# An antibody Fv against a bacterial DUF4283 domain-containing protein

The antibody covers a largely helical surface of a bacterial DUF4283 domain-containing protein. Aliphatic and aromatic side chains form a hydrophobic patch there, bordered by acidic residues and a polar rim. The binding effects described here are predicted from computed structures, and nothing has been measured.

Target sequence: MEKASVFVEGEKEALVFKWIESEKAGKDLGEDAIHRWVKEHWWGYLRARWVEHLHGRRFWVELDRNDYGLLQREFMDQEVLLDRILDRIKAGHENLDIILWAQTFGLPMEQVFYILERIDINSRRLACKFASGN

Starting Fv: VH: QVQLVESGGGLVQPGRSLRLSCAASGFTFSNYNMHWVRQVPGKGLEWVSGIIAVANFPVYADFVKGRFTIARDNAKNSLFLQMNSLRAEDTALYYCAKSPPDYLTSPHYMDVWGQGTTVTVSS VL: AIQMTQSPSSLSASVGDRVTITCRTSQTTIDELNWYQQKPGKAPKLLIYDVSNLQSGVPSRFSGSGYGTDFTLTISSLQPEDFATYFCQQSKLLTSAFGQGTKVEIK

Computed backbone of the complex, before any changes:
């Protein structure tokens, strides 16, 4: 099982962002680019890592609440529905957006609600630590 | 001006049924999540059931599983709780409560409450 | 199931005192915790939603704070009308739970 750190990999992402934006600006943007990455991208980055963890695709050390692969195990008979919901979560959709989408397309609402409850996205928050210099 | 008025409480024997009603006024009833919360006199609050406005989706506390049914009639601005197989521990004051209009991201908090209707389950 | 524990179960304080009530939940949350006030013979009244937001009409002496599993309701200067029982509540998409309550008595 591959174990990874959201802070280690997140810092690599922020450094790539800095390099790209510095090229566009024609100068080294320094820590301002890292702070901008955190402001603009940390939460979306983190959300995608939570989905990977809960789906059993990659173990993220800081995200574990003894729930690696939880969604795969609990919803294994609902793979197509689960994948569609997770795609929307990764895209930044909120619970209500997904509930309305599912209702519009006549999906099995009981299963949609239970999947969203187990994801519990509104409790999946972790502050970025590497931009604070510690 | 938002009001919730519960009715249908009473004295009932164990194993029997009772149906509670909640009449709502002063808001667009169909747009709001609704809840039943109960309280044993002198004790704390206990969430019983809710109904999510989107898809009319009912949710229940574990202790009432299979015994209670929540329903709403949007045309009559009414919320209902059908209580079957009543037990002595169901004795309580039952409140109807409404969530605020924020459907998008917020947890369900209950900004307006009725005064409650008393259910007594006793031989 | 969500388990909620309030501390203290009861307290007595004088008018003007700073009062602090804590709520501990079995499930981590950032913003899914609310506070209610209940006076004898009355229905509960929402005071604070989403940890720290005052409901309309609630005096500014009430405040809420907290993070993770530990949350606090503070009354900065207790008034005679604040005699009541206070409840915290955590609400999830498909479930909810209340703390057992904290009774505040005025000396």

Numbering runs sequentially along each chain and follows no antibody scheme. Binder residues are marked heavy or light, and residues without a chain name belong to the target.

In the starting model, heavy CDR-H2 lies across I99, L100, M109, E110 and F113, while heavy CDR-H3 rests on L96. Light CDR-L3 covers F113, Y114, L116, E117 and D120, and light CDR-L1 reaches the rim at R125. Each trial is compared with the parent sequence, meaning the best design at that point.

## Light CDR-L3 on the F113 helix

Trial 1 makes light L94M, replacing a leucine that lies against F113, Y114 and E117. The modelled interface deteriorates, and the leucine stays. Methionine reaches the same target residues, so the contacts alone do not explain the difference. A compact, branched leucine may fit this surface more closely than a flexible, unbranched chain.

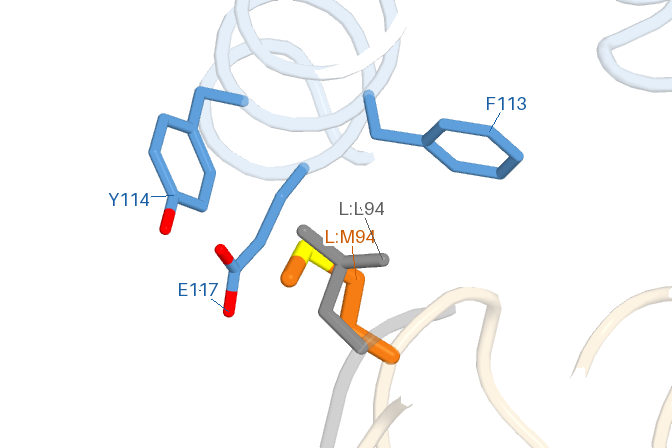
Light L94M beside F113, Y114 and E117, with the old side chain in gray, the new one in orange and target residues in blue. Here and below, any dashes link polar atoms that lie close in one sampled model; the text follows the consensus of the predictions, so the two can differ.

In trial 2, light L94F puts an aromatic ring in place of the same leucine, next to F113, Y114 and E117. This time the modelled interface deteriorates sharply, and the mutation is dropped. The variant cannot be placed reliably on the target, so its contacts are unknown. Aromatic neighbours do not guarantee room for another ring, and phenylalanine is plausibly too broad and rigid here.

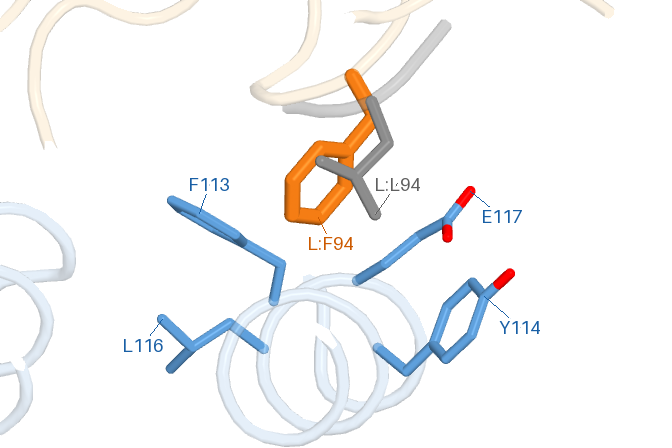
Light L94F with F113, Y114, L116 and E117 of the target.

## The rim around D120 and N122

Trial 3 reverses a charge in CDR-L1 with light E32K. The original glutamate sits close to D120, which is also negative. The result is a deterioration of the modelled interface, so glutamate is retained. Lysine might be expected to turn repulsion into attraction, but no dependable binding mode emerges. The shape or hydrogen-bonding ability of the acidic side chain may matter more than the nearby like charge.

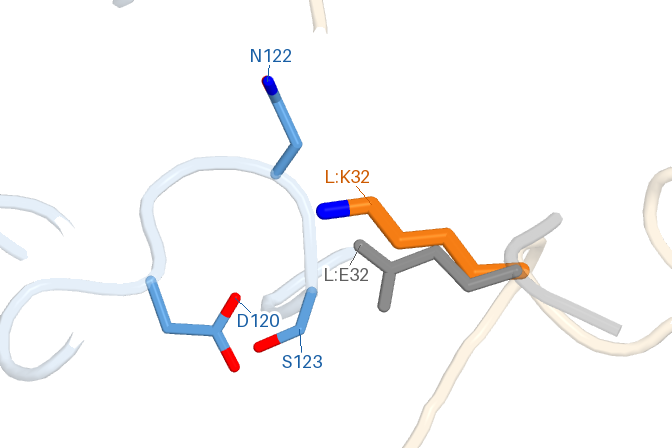
Light E32K near D120, N122 and S123.

Heavy T105S, in trial 4, removes a methyl group from a CDR-H3 threonine that only grazes N122. The modelled interface is essentially unchanged, and the parent sequence stands. Serine keeps both the hydroxyl and the faint contact with N122, which suggests that the methyl group contributes little.

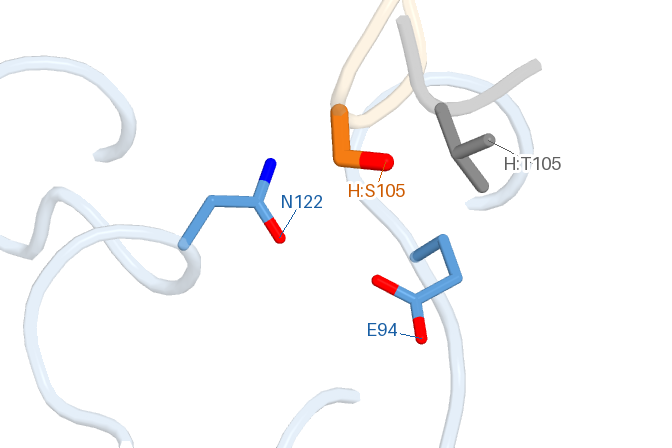
Heavy T105S shown with E94 and N122.

## CDR-L3 and CDR-H2 from E110 to D120

Trial 5 introduces light L94P at the leucine that meets F113, Y114 and E117. A large deterioration of the modelled interface follows, and proline is not adopted. The prediction leaves the variant's placement uncertain. Proline has less reach than leucine, lacks a backbone NH and restricts the backbone, so it could both remove packing and reshape CDR-L3. Together with methionine and phenylalanine, it points to a site that selects for shape as well as hydrophobicity.

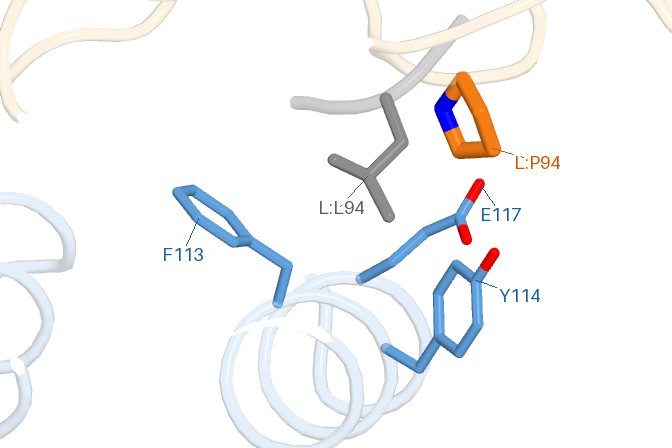
Light L94P, laid onto the pose of the parent sequence, with F113, Y114 and E117.

Trial 6 tests heavy F57I in CDR-H2, where the phenylalanine rests against E110 and F113. The modelled interface deteriorates severely, leaving the parent sequence in place. No trustworthy pose shows where isoleucine would sit. The flat ring probably covers F113 and the aliphatic stem of E110 in a way that a smaller, beta-branched side chain cannot.

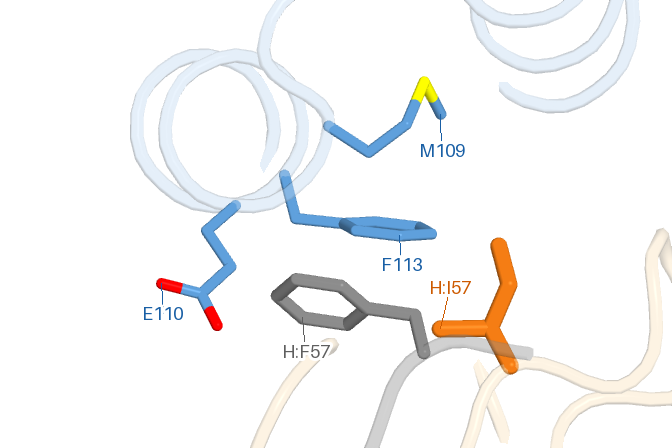
Heavy F57I next to M109, E110 and F113.

Trial 7 combines light K92N/T95I in CDR-L3. The lysine lies along D120 and forms a salt bridge with it, whereas the threonine just brushes E117. With this pair the modelled interface deteriorates greatly, and neither mutation is kept. The new contacts cannot be assigned with confidence. Neutral asparagine cannot form the salt bridge, which is a likely cost, but the exchange of a hydroxyl for hydrophobic bulk at light position 95 may also contribute.

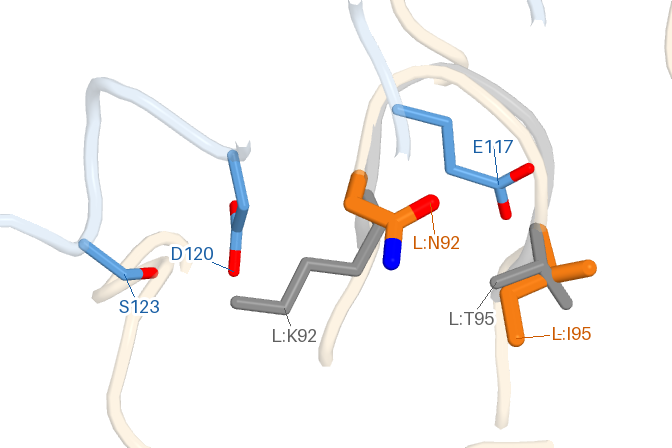
Light K92N/T95I, superimposed on the pose of the parent sequence, with E117, D120 and S123.

## Light CDR-L1 beside N122

Trial 8 makes light D31Y, replacing an aspartate that has only marginal contact with N122. The modelled interface improves, and this variant becomes the parent sequence. The tyrosine lies against N122 and hydrogen-bonds to it. Across the interface, heavy V54 also gains a contact with Q103. Tyrosine probably suits the rim because it reaches farther than aspartate and offers a packing surface while remaining able to hydrogen-bond.

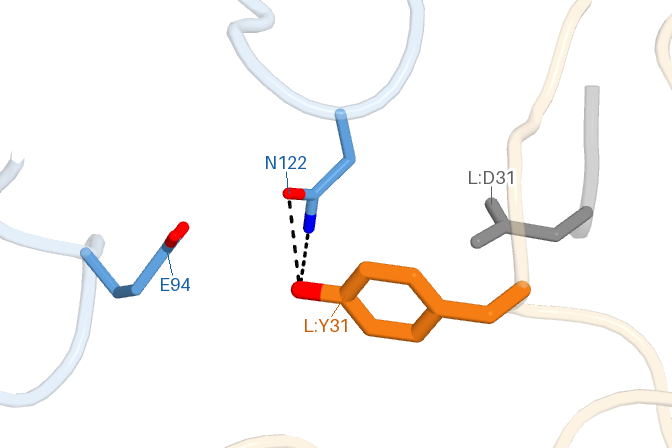
Light D31Y with E94 and N122 of the target.

Trial 9 shortens the neighbouring acid with light E32D. In the new parent sequence, the glutamate is still near D120, and it also touches N122 and forms a hydrogen bond with it. The modelled interface holds about level, so glutamate is carried forward. Aspartate remains close to D120 but loses the interactions with N122. Those interactions apparently add little, or their loss is offset in a way the contacts do not reveal.

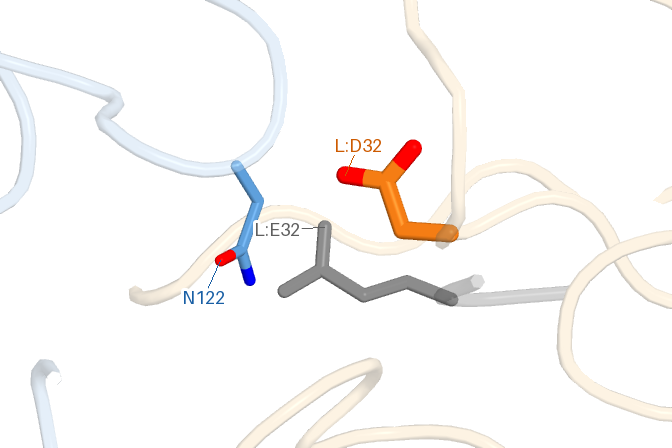
Light E32D beside N122.

## The hydrophobic patch from L96 to L116

Trial 10 pairs heavy D102S with light L93V. The CDR-H3 aspartate is at the fringe of L96, while the CDR-L3 leucine sits against F113 and L116. The modelled interface deteriorates substantially, and both mutations are discarded. The pose is too uncertain to supply new contacts. Valine is shorter than leucine and may fall short of the hydrophobic patch, though an effect of the serine on CDR-H3 cannot be separated out.

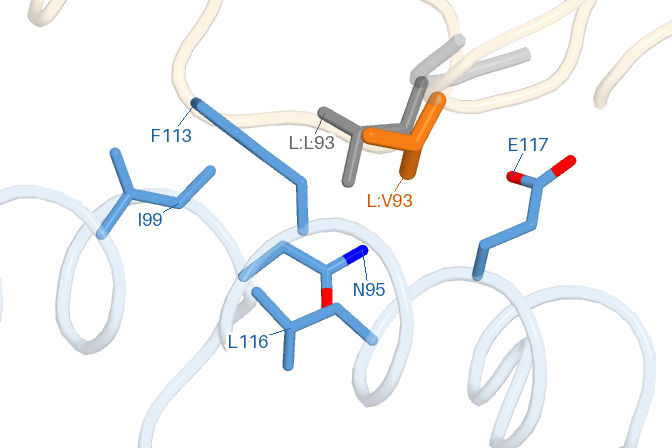
Light L93V among N95, I99, F113, L116 and E117.

In trial 11, heavy V54L and light L93W both enlarge hydrophobic side chains. The CDR-H2 valine contacts I99, L100 and Q103, and the leucine contacts F113 and L116. The outcome is a steep deterioration of the modelled interface, and the parent sequence is kept. No convincing arrangement of the complex is found. Crowding is a reasonable inference, since both original residues already meet the target, but either mutation or both could be responsible.

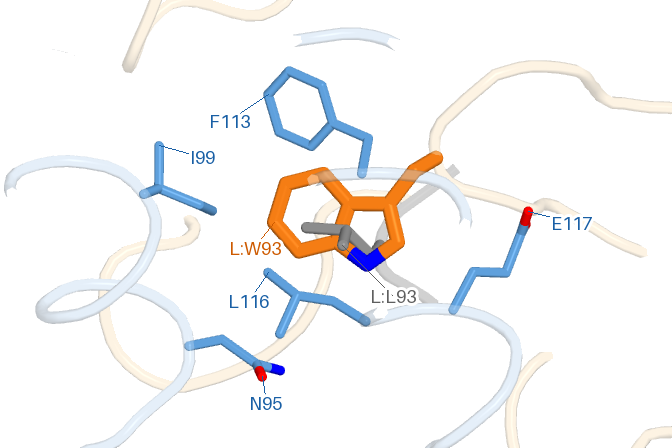
Light L93W shown with N95, I99, F113, L116 and E117.

Trial 12 joins heavy V54I to light L94F, changing the valine over I99, L100 and Q103 and the leucine over F113, Y114 and E117. The modelled interface deteriorates by a wide margin, and the pair is set aside. There is no reliable pose to inspect. Light L94F alone has a large predicted cost in trial 2 and could account for this result. Heavy V54I does not rescue it, and its own effect remains unknown.

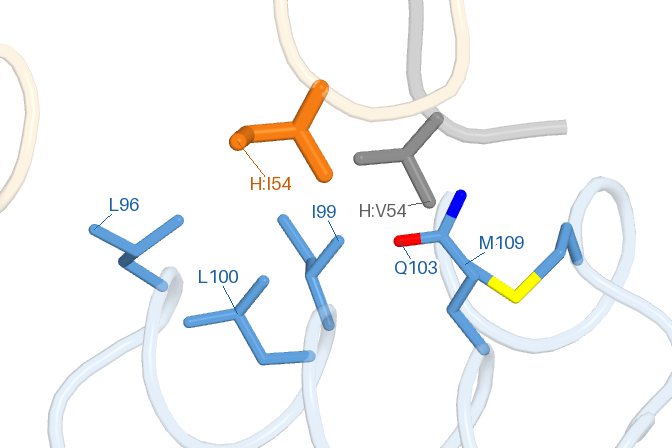
Heavy V54I with L96, I99, L100, Q103 and M109.

Trial 13 introduces amide side chains through light Y31Q/L93N. The tyrosine provides packing and a hydrogen bond at N122, and the leucine covers F113 and L116. Here the modelled interface deteriorates heavily, so both parent residues remain. The variant has no well-defined position on the target. Asparagine would bring a polar group to a nonpolar surface, and glutamine would give up the ring at the rim. Both are plausible costs, and the trial does not distinguish them.

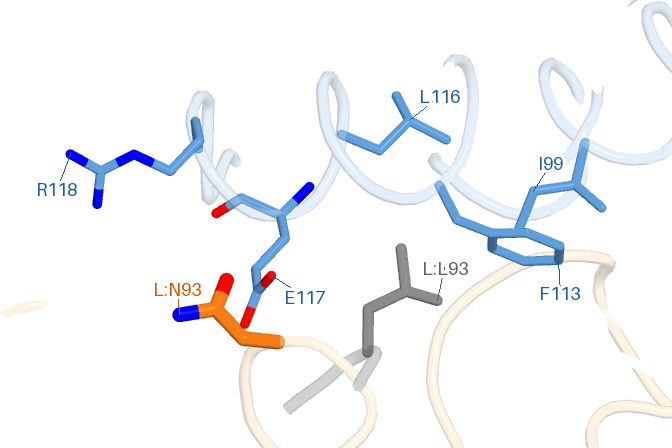
Light L93N, laid onto the pose of the parent sequence, with I99, F113, L116, E117 and R118.

## The margins of CDR-H3 and CDR-L3

Heavy D102E, in trial 14, lengthens the aspartate that skims L96 while preserving its charge. The modelled interface shows no appreciable change, and the mutation is not carried forward. Glutamate makes the same glancing contact with L96, so the length of this acid seems to matter little.

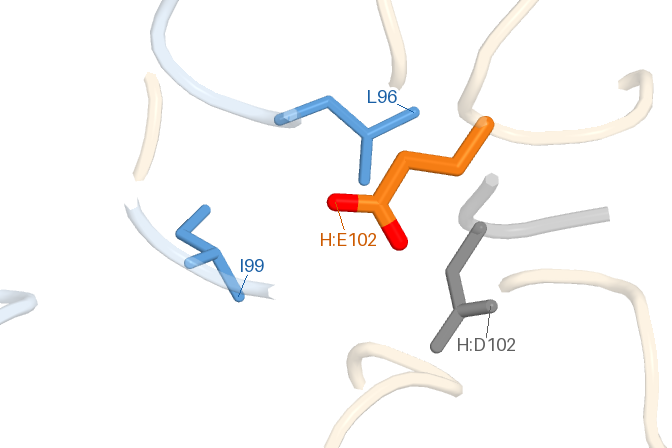
Heavy D102E near L96 and I99.

Trial 15 combines heavy Y109R in CDR-H3 with light T95S in CDR-L3. In the parent sequence, neither residue is in consistent contact with the target. The modelled interface improves greatly, and both mutations are kept. The new side chains do not engage the target steadily either, but contacts shift elsewhere. Heavy V54 gains L96 and loses Q103, heavy A55 trades M109 for F113, and heavy L104 gains N95. The effect is probably indirect, perhaps through loop conformation or the way the heavy and light domains fit together. The contacts do not establish a mechanism, and neither mutation can be credited alone.

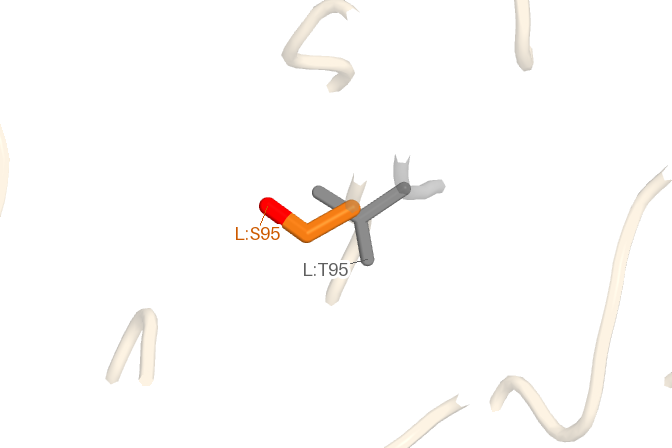
Light T95S, with no target residue close enough to be drawn.

## The whole interface

The best design overall comes from trial 15 and carries heavy Y109R and light D31Y/T95S. Its modelled interface is greatly improved over that of the starting Fv, although confidence in the predicted interface is only moderate.

Final Fv: VH: QVQLVESGGGLVQPGRSLRLSCAASGFTFSNYNMHWVRQVPGKGLEWVSGIIAVANFPVYADFVKGRFTIARDNAKNSLFLQMNSLRAEDTALYYCAKSPPDYLTSPHRMDVWGQGTTVTVSS VL: AIQMTQSPSSLSASVGDRVTITCRTSQTTIYELNWYQQKPGKAPKLLIYDVSNLQSGVPSRFSGSGYGTDFTLTISSLQPEDFATYFCQQSKLLSSAFGQGTKVEIK

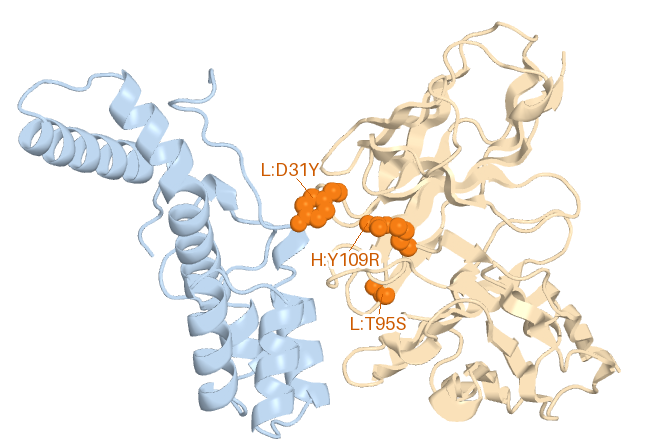
The whole final complex, with the target in pale blue, the binder in pale orange and side chains that differ from the start as orange spheres.

The predictions favor a binder that surrounds F113 with closely fitted hydrophobic side chains. Heavy I52, A55 and F57 meet it from CDR-H2, while light L93 and L94 meet it from CDR-L3 and extend over Y114, L116 and E117. Single mutations support an aromatic ring at heavy position 57 and leucine at light position 94. Nearby, heavy V54, Y103 and L104 cover L96, with the valine also reaching I99. Valine at heavy position 54 and leucine at light position 93 are the prudent choices, though the evidence for them comes only from paired mutations.

At the rim, the predictions favor side chains that combine packing with polar interactions: tyrosine at light position 31 for N122 and, less certainly, lysine at light position 92 for the salt bridge to D120. In the final model, light Y31 still lies against N122, while the hydrogen bonds to that residue come from light E32 and through backbone contacts at heavy L104 and T105. Either acid is tolerated at light position 32. Away from direct contact, heavy R109 and light S95 are favored as a pair.

The predictions argue against methionine, phenylalanine or proline at light position 94, isoleucine at heavy position 57, and lysine at light position 32 despite the nearby D120. They also suggest caution with any mutation that resizes light L93, makes it polar or removes the charge from light K92.